The site on this BrnT family toxin from Pseudomonadota posed a mixed chemical problem. Aromatic side chains, acidic groups and exposed backbone lay close together, so an antibody Fv had to cover nonpolar surface without leaving polar groups buried and unpaired.

Target sequence: MEITFDPAKDATNKRKHGCSLADAARFDWDTLIYEVDSRFDYGETRYRGLGYIGDRLHQVGFTFEGEAFRAISLRKANRREVRAYEQGNAST

Starting Fv: VH: EVQLVESGGGLVQPGRSLRLSCAASGFTISMVSMNWVRQAPGKGLEWVSGINDFLGIKSYADSVQGRFTISRDNGKNSLYLQMNSLRAEDTALYFCAKRAGGLIGGNGFDVWGQGTMVTVSS VL: QSELTQPRSVSGSPGQSVTISCTGSSSNNVYKNPVHWYQQHPGKAPKLLISGGSYRPSGVPDRFSGSKSGNTASLTISGLQAEDEADYYCQSYNRKKKTWVFGTGTDVTVL

Predicted structure:
Amino acid sequence: MEITFDPAKDATNKRKHGCSLADAARFDWDTLIYEVDSRFDYGETRYRGLGYIGDRLHQVGFTFEGEAFRAISLRKANRREVRAYEQGNAST
Amino acid sequence: EVQLVESGGGLVQPGRSLRLSCAASGFTISMVSMNWVRQAPGKGLEWVSGINDFLGIKSYADSVQGRFTISRDNGKNSLYLQMNSLRAEDTALYFCAKRAGGLIGGNGFDVWGQGTMVTVSS
Amino acid sequence: QSELTQPRSVSGSPGQSVTISCTGSSSNNVYKNPVHWYQQHPGKAPKLLISGGSYRPSGVPDRFSGSKSGNTASLTISGLQAEDEADYYCQSYNRKKKTWVFGTGTDVTVL
């Protein structure tokens, strides 16, 4: 297993958020909490998660491809997400 | 049905070695974080070691670092704990536990075995 | 060694509420990390009650709830029943050490 991503999505993520989807490999995976992202019909099951990269909480959009973790979006968590995570609520 | 069954406990002398096994059924062990937790008689729970669900990174409590080795065999769907240089204070009931991570339910330890007893005594 | 401190015991009468605290240390901060709670009856394996502060696994009664304020997490048992008499443990992840840590444990007695 490994971390994968679409190069086109990575380029978009760099423009929007200033970080590469490759940075998902730096998650502290024991801190990651996630849920099904049901906001749209994506044609596949997608997840939204919150977890730490270094000392900063990040939000990641992802799916599984077999046993591979495919990153779709990655950004620093906003203040509301940080507050929810610190209070023990699952993401947004 | 999801199940964990530990084995390999027993009575051993200080300084000797023992290998614990945990057979998993109802899920694929390589897809989840697996952990060993122990409980000395009449005492609380102590996390011992874990192997995470994505990159297989191993971690150990300070009390066992350098003496215990966690591993898994994906072909046998089994988790192991190699315990070397055993001490009297390692005497405990050893549980295998699955972290709920992966898909749902936060990331607590949601499935536990019944434990295998290790007694280290002269 | 646990860096999560719980009261040794708590008691209440049937139908009352009890609250179990779990206080982090300077090196194991609970307000920034999810906290999990476990119930353990004598001779049995621990059972997950609350995950991540608020999630209750299937089969866990809604009288069990978790909360946090500052560096203290709390488990509340409302409508206390005889079967709730057990040991209770909190758990968190220590991000600096990359280790899991259990609390010192609380013996709940139903009077």

Each effect came from comparing predicted interfaces, so structures and outcomes alike were computed rather than measured. Numbering is sequential along each chain.

At the start, heavy-chain Phe54 rested against target Trp29, Phe64 and Phe69, and heavy-chain Arg99 formed a salt bridge with target Asp30. Light-chain Tyr93 hydrogen-bonded to target Asp28, and light-chain Arg95 paired with target Asp55. Each candidate was compared with the parent sequence, the best design up to that point.

## Candidate 1

Heavy-chain F54S with light-chain K98E was predicted to weaken binding greatly. Phe54 had covered the target's aromatic cluster, whereas Lys98 had only grazed target Asp28. The variant could not be placed reliably. Lost nonpolar packing was a plausible cause, though a new carboxylate near that aspartate may also have hurt.

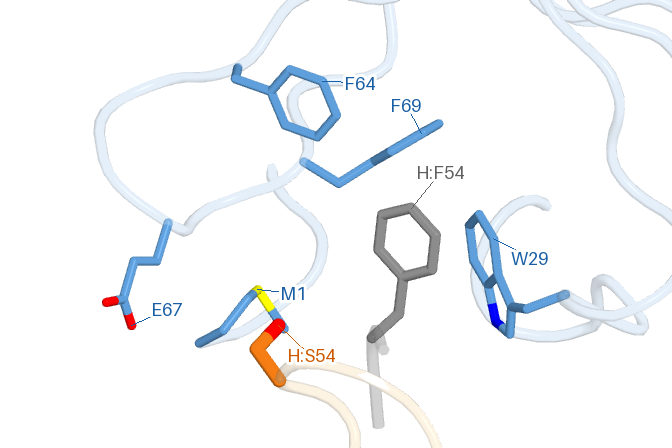
Heavy-chain F54S overlaid on the parent pose near target Trp29, Phe64 and Phe69, with the old side chain gray, the new one orange and target residues blue. In every panel, a dashed line is a polar contact in that particular model; only those that persist from model to model count as bonds in the text.

## Candidate 2

With heavy-chain L103F and light-chain K32S, predicted affinity was about the same. Leu103 had leaned on target Tyr47; the phenylalanine instead met target Tyr34, Glu35 and Ser91, with a backbone hydrogen bond to Tyr34. Ser32 lost the lysine's packing against target Glu86 but kept the bond to target Tyr52, which used the binder's backbone. These exchanges apparently balanced, and the parent sequence stayed.

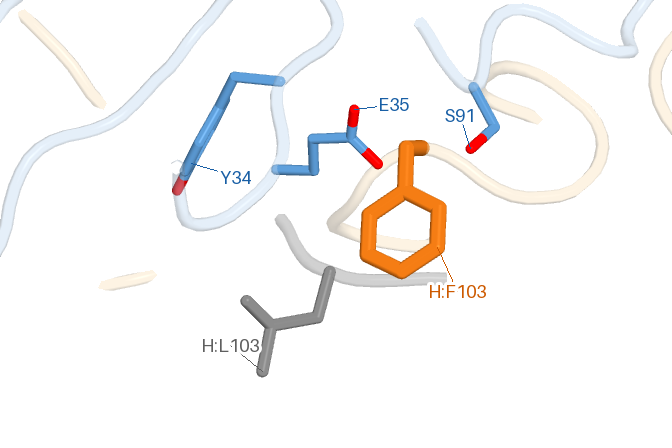
Heavy-chain L103F near target Tyr34, Glu35 and Ser91, with the old binder overlaid on the new pose.

## Candidate 3

Light-chain V30K/R95Y was expected to be a weaker binder. Val30 had made no steady contact, while Arg95 had lain against target Thr31 and Tyr52 and paired with target Asp55. Tyrosine cannot supply that charge, but with two edits and no dependable pose, the cause remained open.

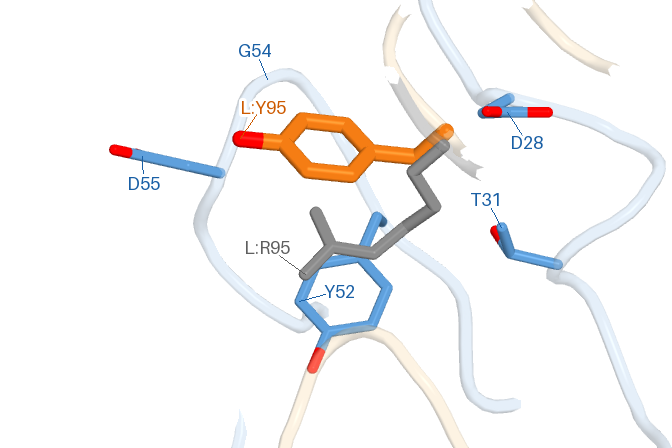
Light-chain R95Y beside target Thr31, Tyr52 and Asp55.

## Candidate 4

For heavy-chain F54D with light-chain Y93H/R95Q, predicted binding was far weaker, and no convincing pose emerged. Aspartate put a charge where Phe54 had met the target's aromatic rings, a costly place to shed water. The light-chain edits also replaced the partners of target Asp28 and Asp55, so any of the three could have contributed.

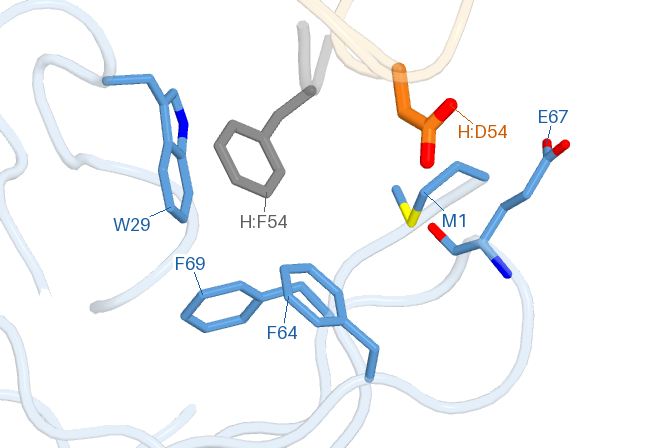
Heavy-chain F54D overlaid on the parent pose near target Trp29, Phe64 and Phe69.

## Candidate 5

Heavy-chain L103M with light-chain Y93E gave much lower predicted affinity, again without a reliable pose. Methionine was a mild replacement for the leucine on target Tyr47. Glutamate seemed the likelier culprit, since it brought negative charge where Tyr93 had lain across target Asp28, Asp30 and Thr31, but it was not tested alone.

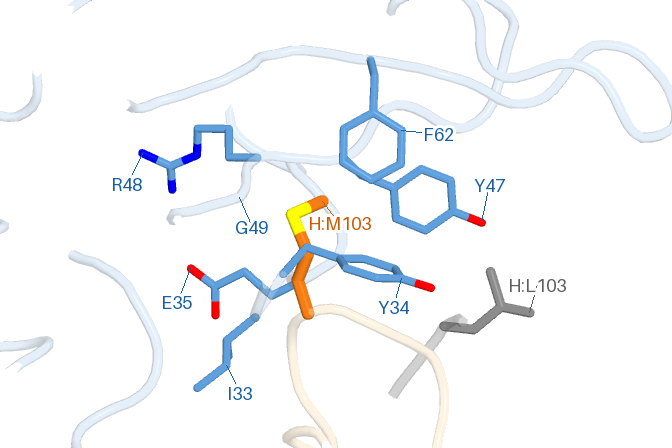
Heavy-chain L103M overlaid on the parent pose near target Tyr34, Glu35 and Tyr47.

## Candidate 6

Heavy-chain M31E/L103I left predicted binding essentially unchanged. Position 31 had no steady contact before or after, and Ile103 gave up target Tyr47 to brush target Tyr34. Heavy-chain Ile57 reached target Trp29, and the light chain gained bonds to the backbone of target Gln87 and Gly88, without net benefit. Neither edit was kept.

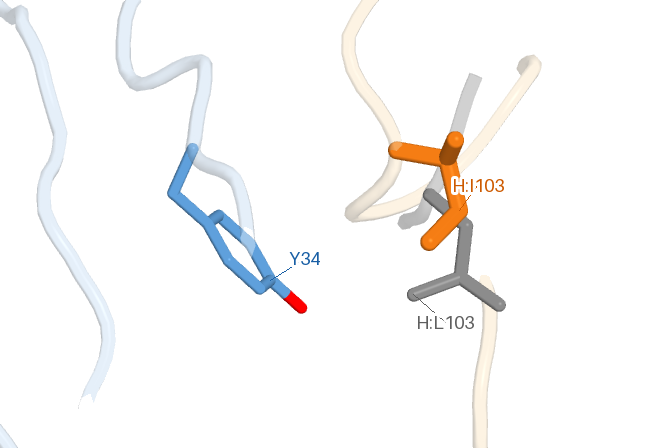
Heavy-chain L103I near target Tyr34, with the old binder overlaid on the new pose.

## Candidate 7

Heavy-chain L103D with light-chain G53L/R95P was expected to bind about as well as the parent sequence, which was retained. Asp103 lost target Tyr47, and Pro95 lost the salt bridge to target Asp55. Leu53, however, packed against target Gln87 and bonded to its backbone, while the heavy chain picked up target Met1, Ile3 and Glu67. These gains may have compensated; light-chain Arg95 was evidently replaceable in this setting.

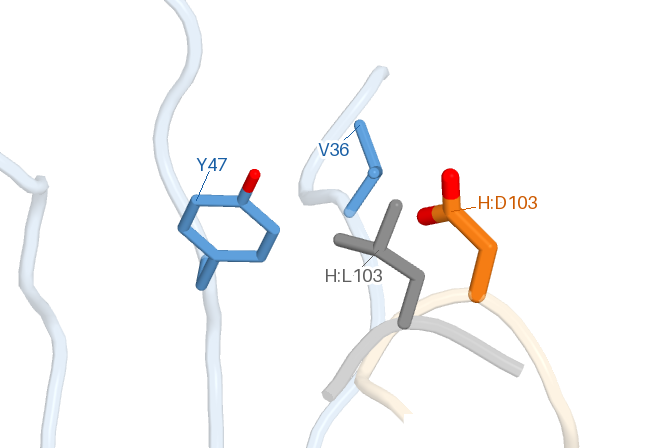
Heavy-chain L103D near target Val36 and Tyr47, with the old binder overlaid on the new pose.

## Candidate 8

Heavy-chain F54I/N107Q was predicted to strengthen binding and became the parent sequence. Ile54 kept target Trp29, Phe64 and Phe69 and added target Leu32 and Tyr34, suggesting that a branched aliphatic group fitted well among the rings. Gln107 traded the asparagine's bond to the backbone of target Asp30 for packing against target Ile33. Heavy-chain Asp53 and Gly105 gained hydrogen bonds to target Tyr34 and Gly88, respectively. The credit could not be divided between the edits.

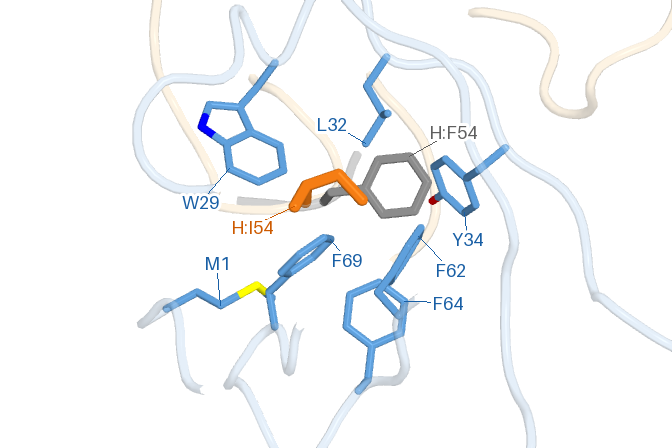
Heavy-chain F54I among target Trp29, Leu32, Tyr34, Phe64 and Phe69, with the old binder overlaid on the new pose.

## Candidate 9

With heavy-chain L55S and light-chain K32S, predicted affinity was much higher, and both edits were carried forward. Leu55 had touched target Met1, Ile3 and Trp29, whereas serine kept only Trp29. Ser32 preserved the backbone's bond to target Tyr52. Heavy-chain Asn52 and Arg99 gained hydrogen bonds to target Asp30, although heavy-chain Ile54 lost target Leu32 and Phe69. Smaller side chains may have let the polar groups settle, but the contacts did not fully explain so large a gain.

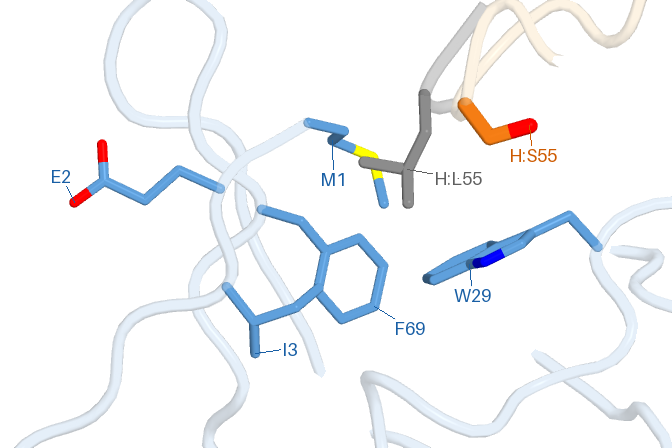
Heavy-chain L55S beside target Met1, Ile3 and Trp29.

## Candidate 10

Heavy-chain G105L with light-chain Y55T made little difference to predicted binding and was not adopted. Leu105 lost the glycine's backbone bond to target Gly88. Thr55 lost the tyrosine's backbone bond to target Gln87 and only skimmed Gly88. Either these bonds contributed little, or a new one from heavy-chain Gln107 to the backbone of target Asp30 offset them.

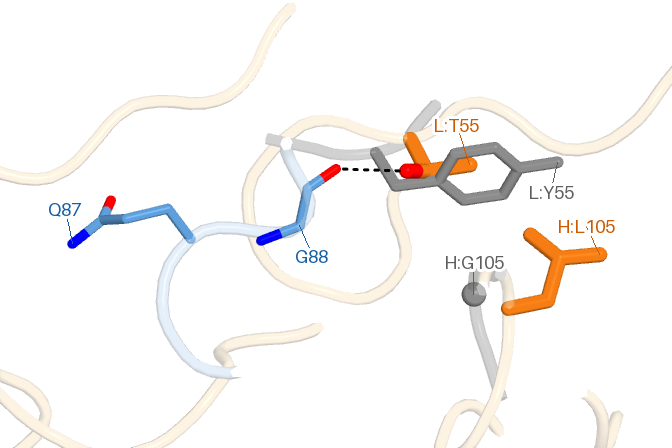
Light-chain Y55T and heavy-chain G105L near target Gln87 and Gly88.

## Candidate 11

For heavy-chain L103F with light-chain G53V/Y55H, predicted affinity stayed level. Leu103 by now lay against target Ile33, Tyr34, Glu35, Ala90 and Ser91, and the larger ring added target Arg48 and Gly49. Val53 exchanged a backbone bond to target Glu86 for packing against target Gln87, while His55 lost steady contact. Gains and losses may have cancelled, and the parent sequence stood.

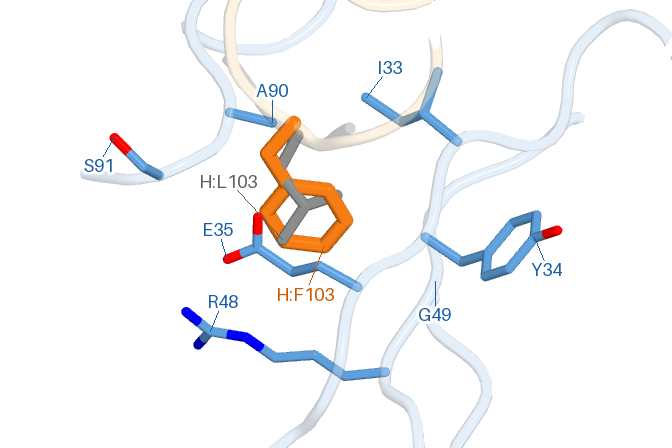
Heavy-chain L103F among target Ile33, Tyr34, Glu35, Arg48 and Gly49.

## Candidate 12

Heavy-chain L103F with light-chain S54K was predicted to leave binding much as it was. Phe103 extended to target Arg48, Gly49 and Leu50. Lys54 kept the backbone bond to target Gln87 and replaced the serine's side-chain bond with packing. Heavy-chain Arg99 and light-chain Arg95 lost bonds to the target backbone, perhaps offsetting the added surface. The edits were dropped.

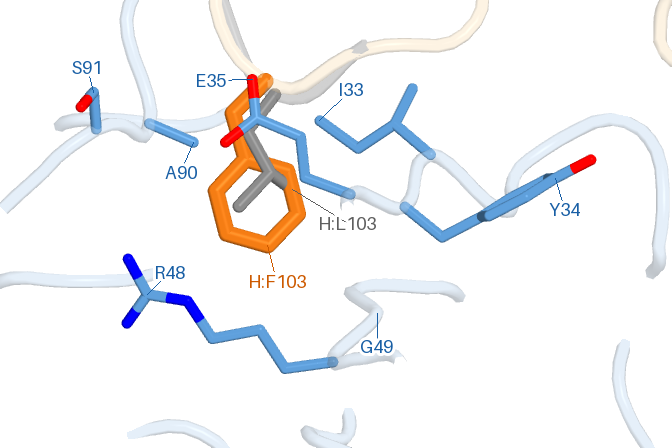
Heavy-chain L103F beside target Arg48, Gly49, Ala90 and Ser91.

## Candidate 13

Heavy-chain L103F with light-chain Y31A was expected to be a comparable binder and was not kept. Position 31 only grazed target Glu86 with either side chain, so the tyrosine ring seemed dispensable. Phe103 again reached target Arg48 and Gly49. Across these pairings, its broader contact had brought no predicted advantage.

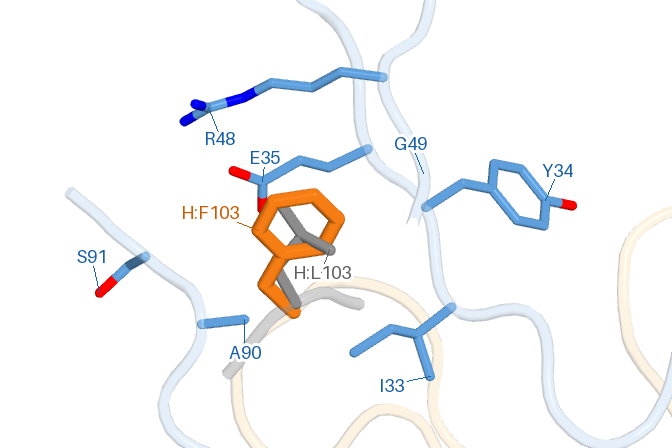
Heavy-chain L103F near target Tyr34, Glu35, Arg48 and Ala90.

## Candidate 14

With heavy-chain L103A/G108A and light-chain G53V, predicted binding was stronger, giving a new parent sequence. Ala103 released target Ile33 and Tyr34 but kept target Glu35, Ala90 and Ser91, including the backbone bond to Ala90. Ala108, like the glycine, made no steady contact, though its methyl could have restrained the loop. Val53 traded target Glu86 for Gln87, as it had without net gain in candidate 11. Heavy-chain Ile54 gained target Phe62 and Phe69, suggesting better seating in the aromatic cluster, but no single edit could be credited.

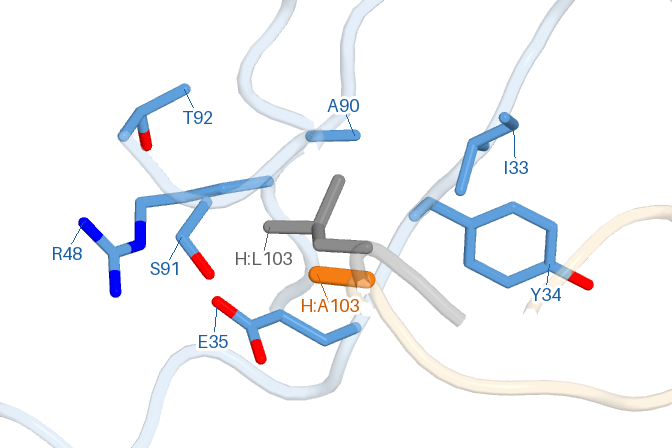
Heavy-chain L103A beside target Glu35, Ala90 and Ser91.

## Candidate 15

Heavy-chain R99N with light-chain Y93W lowered predicted affinity, and the parent sequence stayed. Arg99 had hydrogen-bonded to the backbone of target Asp30 and Leu32, which the shorter asparagine did not reach. Trp93 still covered target Asp30 and Thr31 but lost the tyrosine's bond to target Asp28. A new salt bridge from light-chain Lys98 to that aspartate apparently failed to compensate.

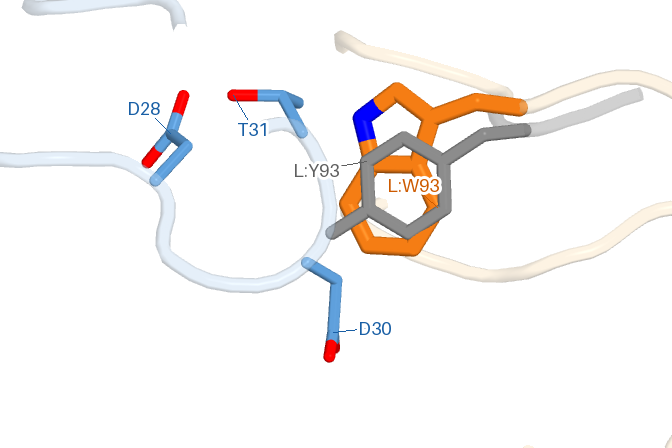
Light-chain Y93W beside target Asp28, Asp30 and Thr31.

## The resulting design

Candidate 14 was the best overall, with a confidently modelled interface and far stronger predicted binding than the start. It carried heavy-chain F54I/L55S/L103A/N107Q/G108A and light-chain K32S/G53V.

Final Fv: VH: EVQLVESGGGLVQPGRSLRLSCAASGFTISMVSMNWVRQAPGKGLEWVSGINDISGIKSYADSVQGRFTISRDNGKNSLYLQMNSLRAEDTALYFCAKRAGGAIGGQAFDVWGQGTMVTVSS VL: QSELTQPRSVSGSPGQSVTISCTGSSSNNVYSNPVHWYQQHPGKAPKLLISGVSYRPSGVPDRFSGSKSGNTASLTISGLQAEDEADYYCQSYNRKKKTWVFGTGTDVTVL

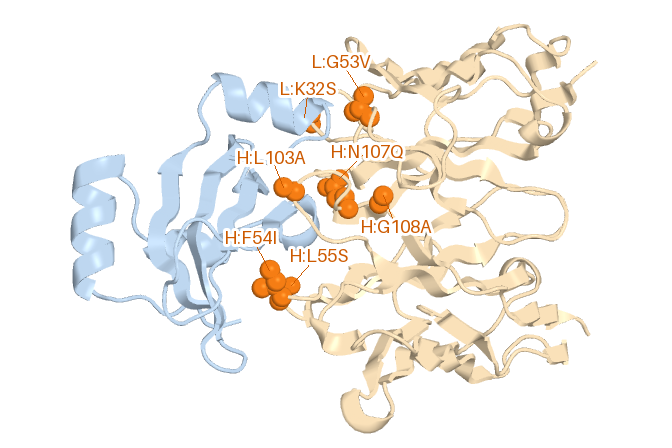
The final complex, with the target pale blue, the binder pale orange and side chains that differ from the start as orange spheres.

## What this target wants

The predictions favored a nonpolar side chain at heavy-chain 54, with isoleucine in the best designs, set among target Trp29, Tyr34, Phe62, Phe64 and Phe69. They also favored hydrogen-bond donors for the target's acidic stretch and its backbone: heavy-chain Asn52, the long heavy-chain Arg99 and light-chain Tyr93. Light-chain Arg95 paired with target Asp55, although one combination tolerated its loss.

Around these positions, small residues accompanied the predicted gains: serine at heavy-chain 55 and light-chain 32, and alanine at heavy-chain 103 and 108. Extra bulk at heavy-chain 103 added contact without evident benefit. Although edits always came in groups, the predictions argued against serine or aspartate at heavy-chain 54, against an acid at light-chain 93, and against giving up the hydrogen bonds of heavy-chain Arg99 and light-chain Tyr93 together.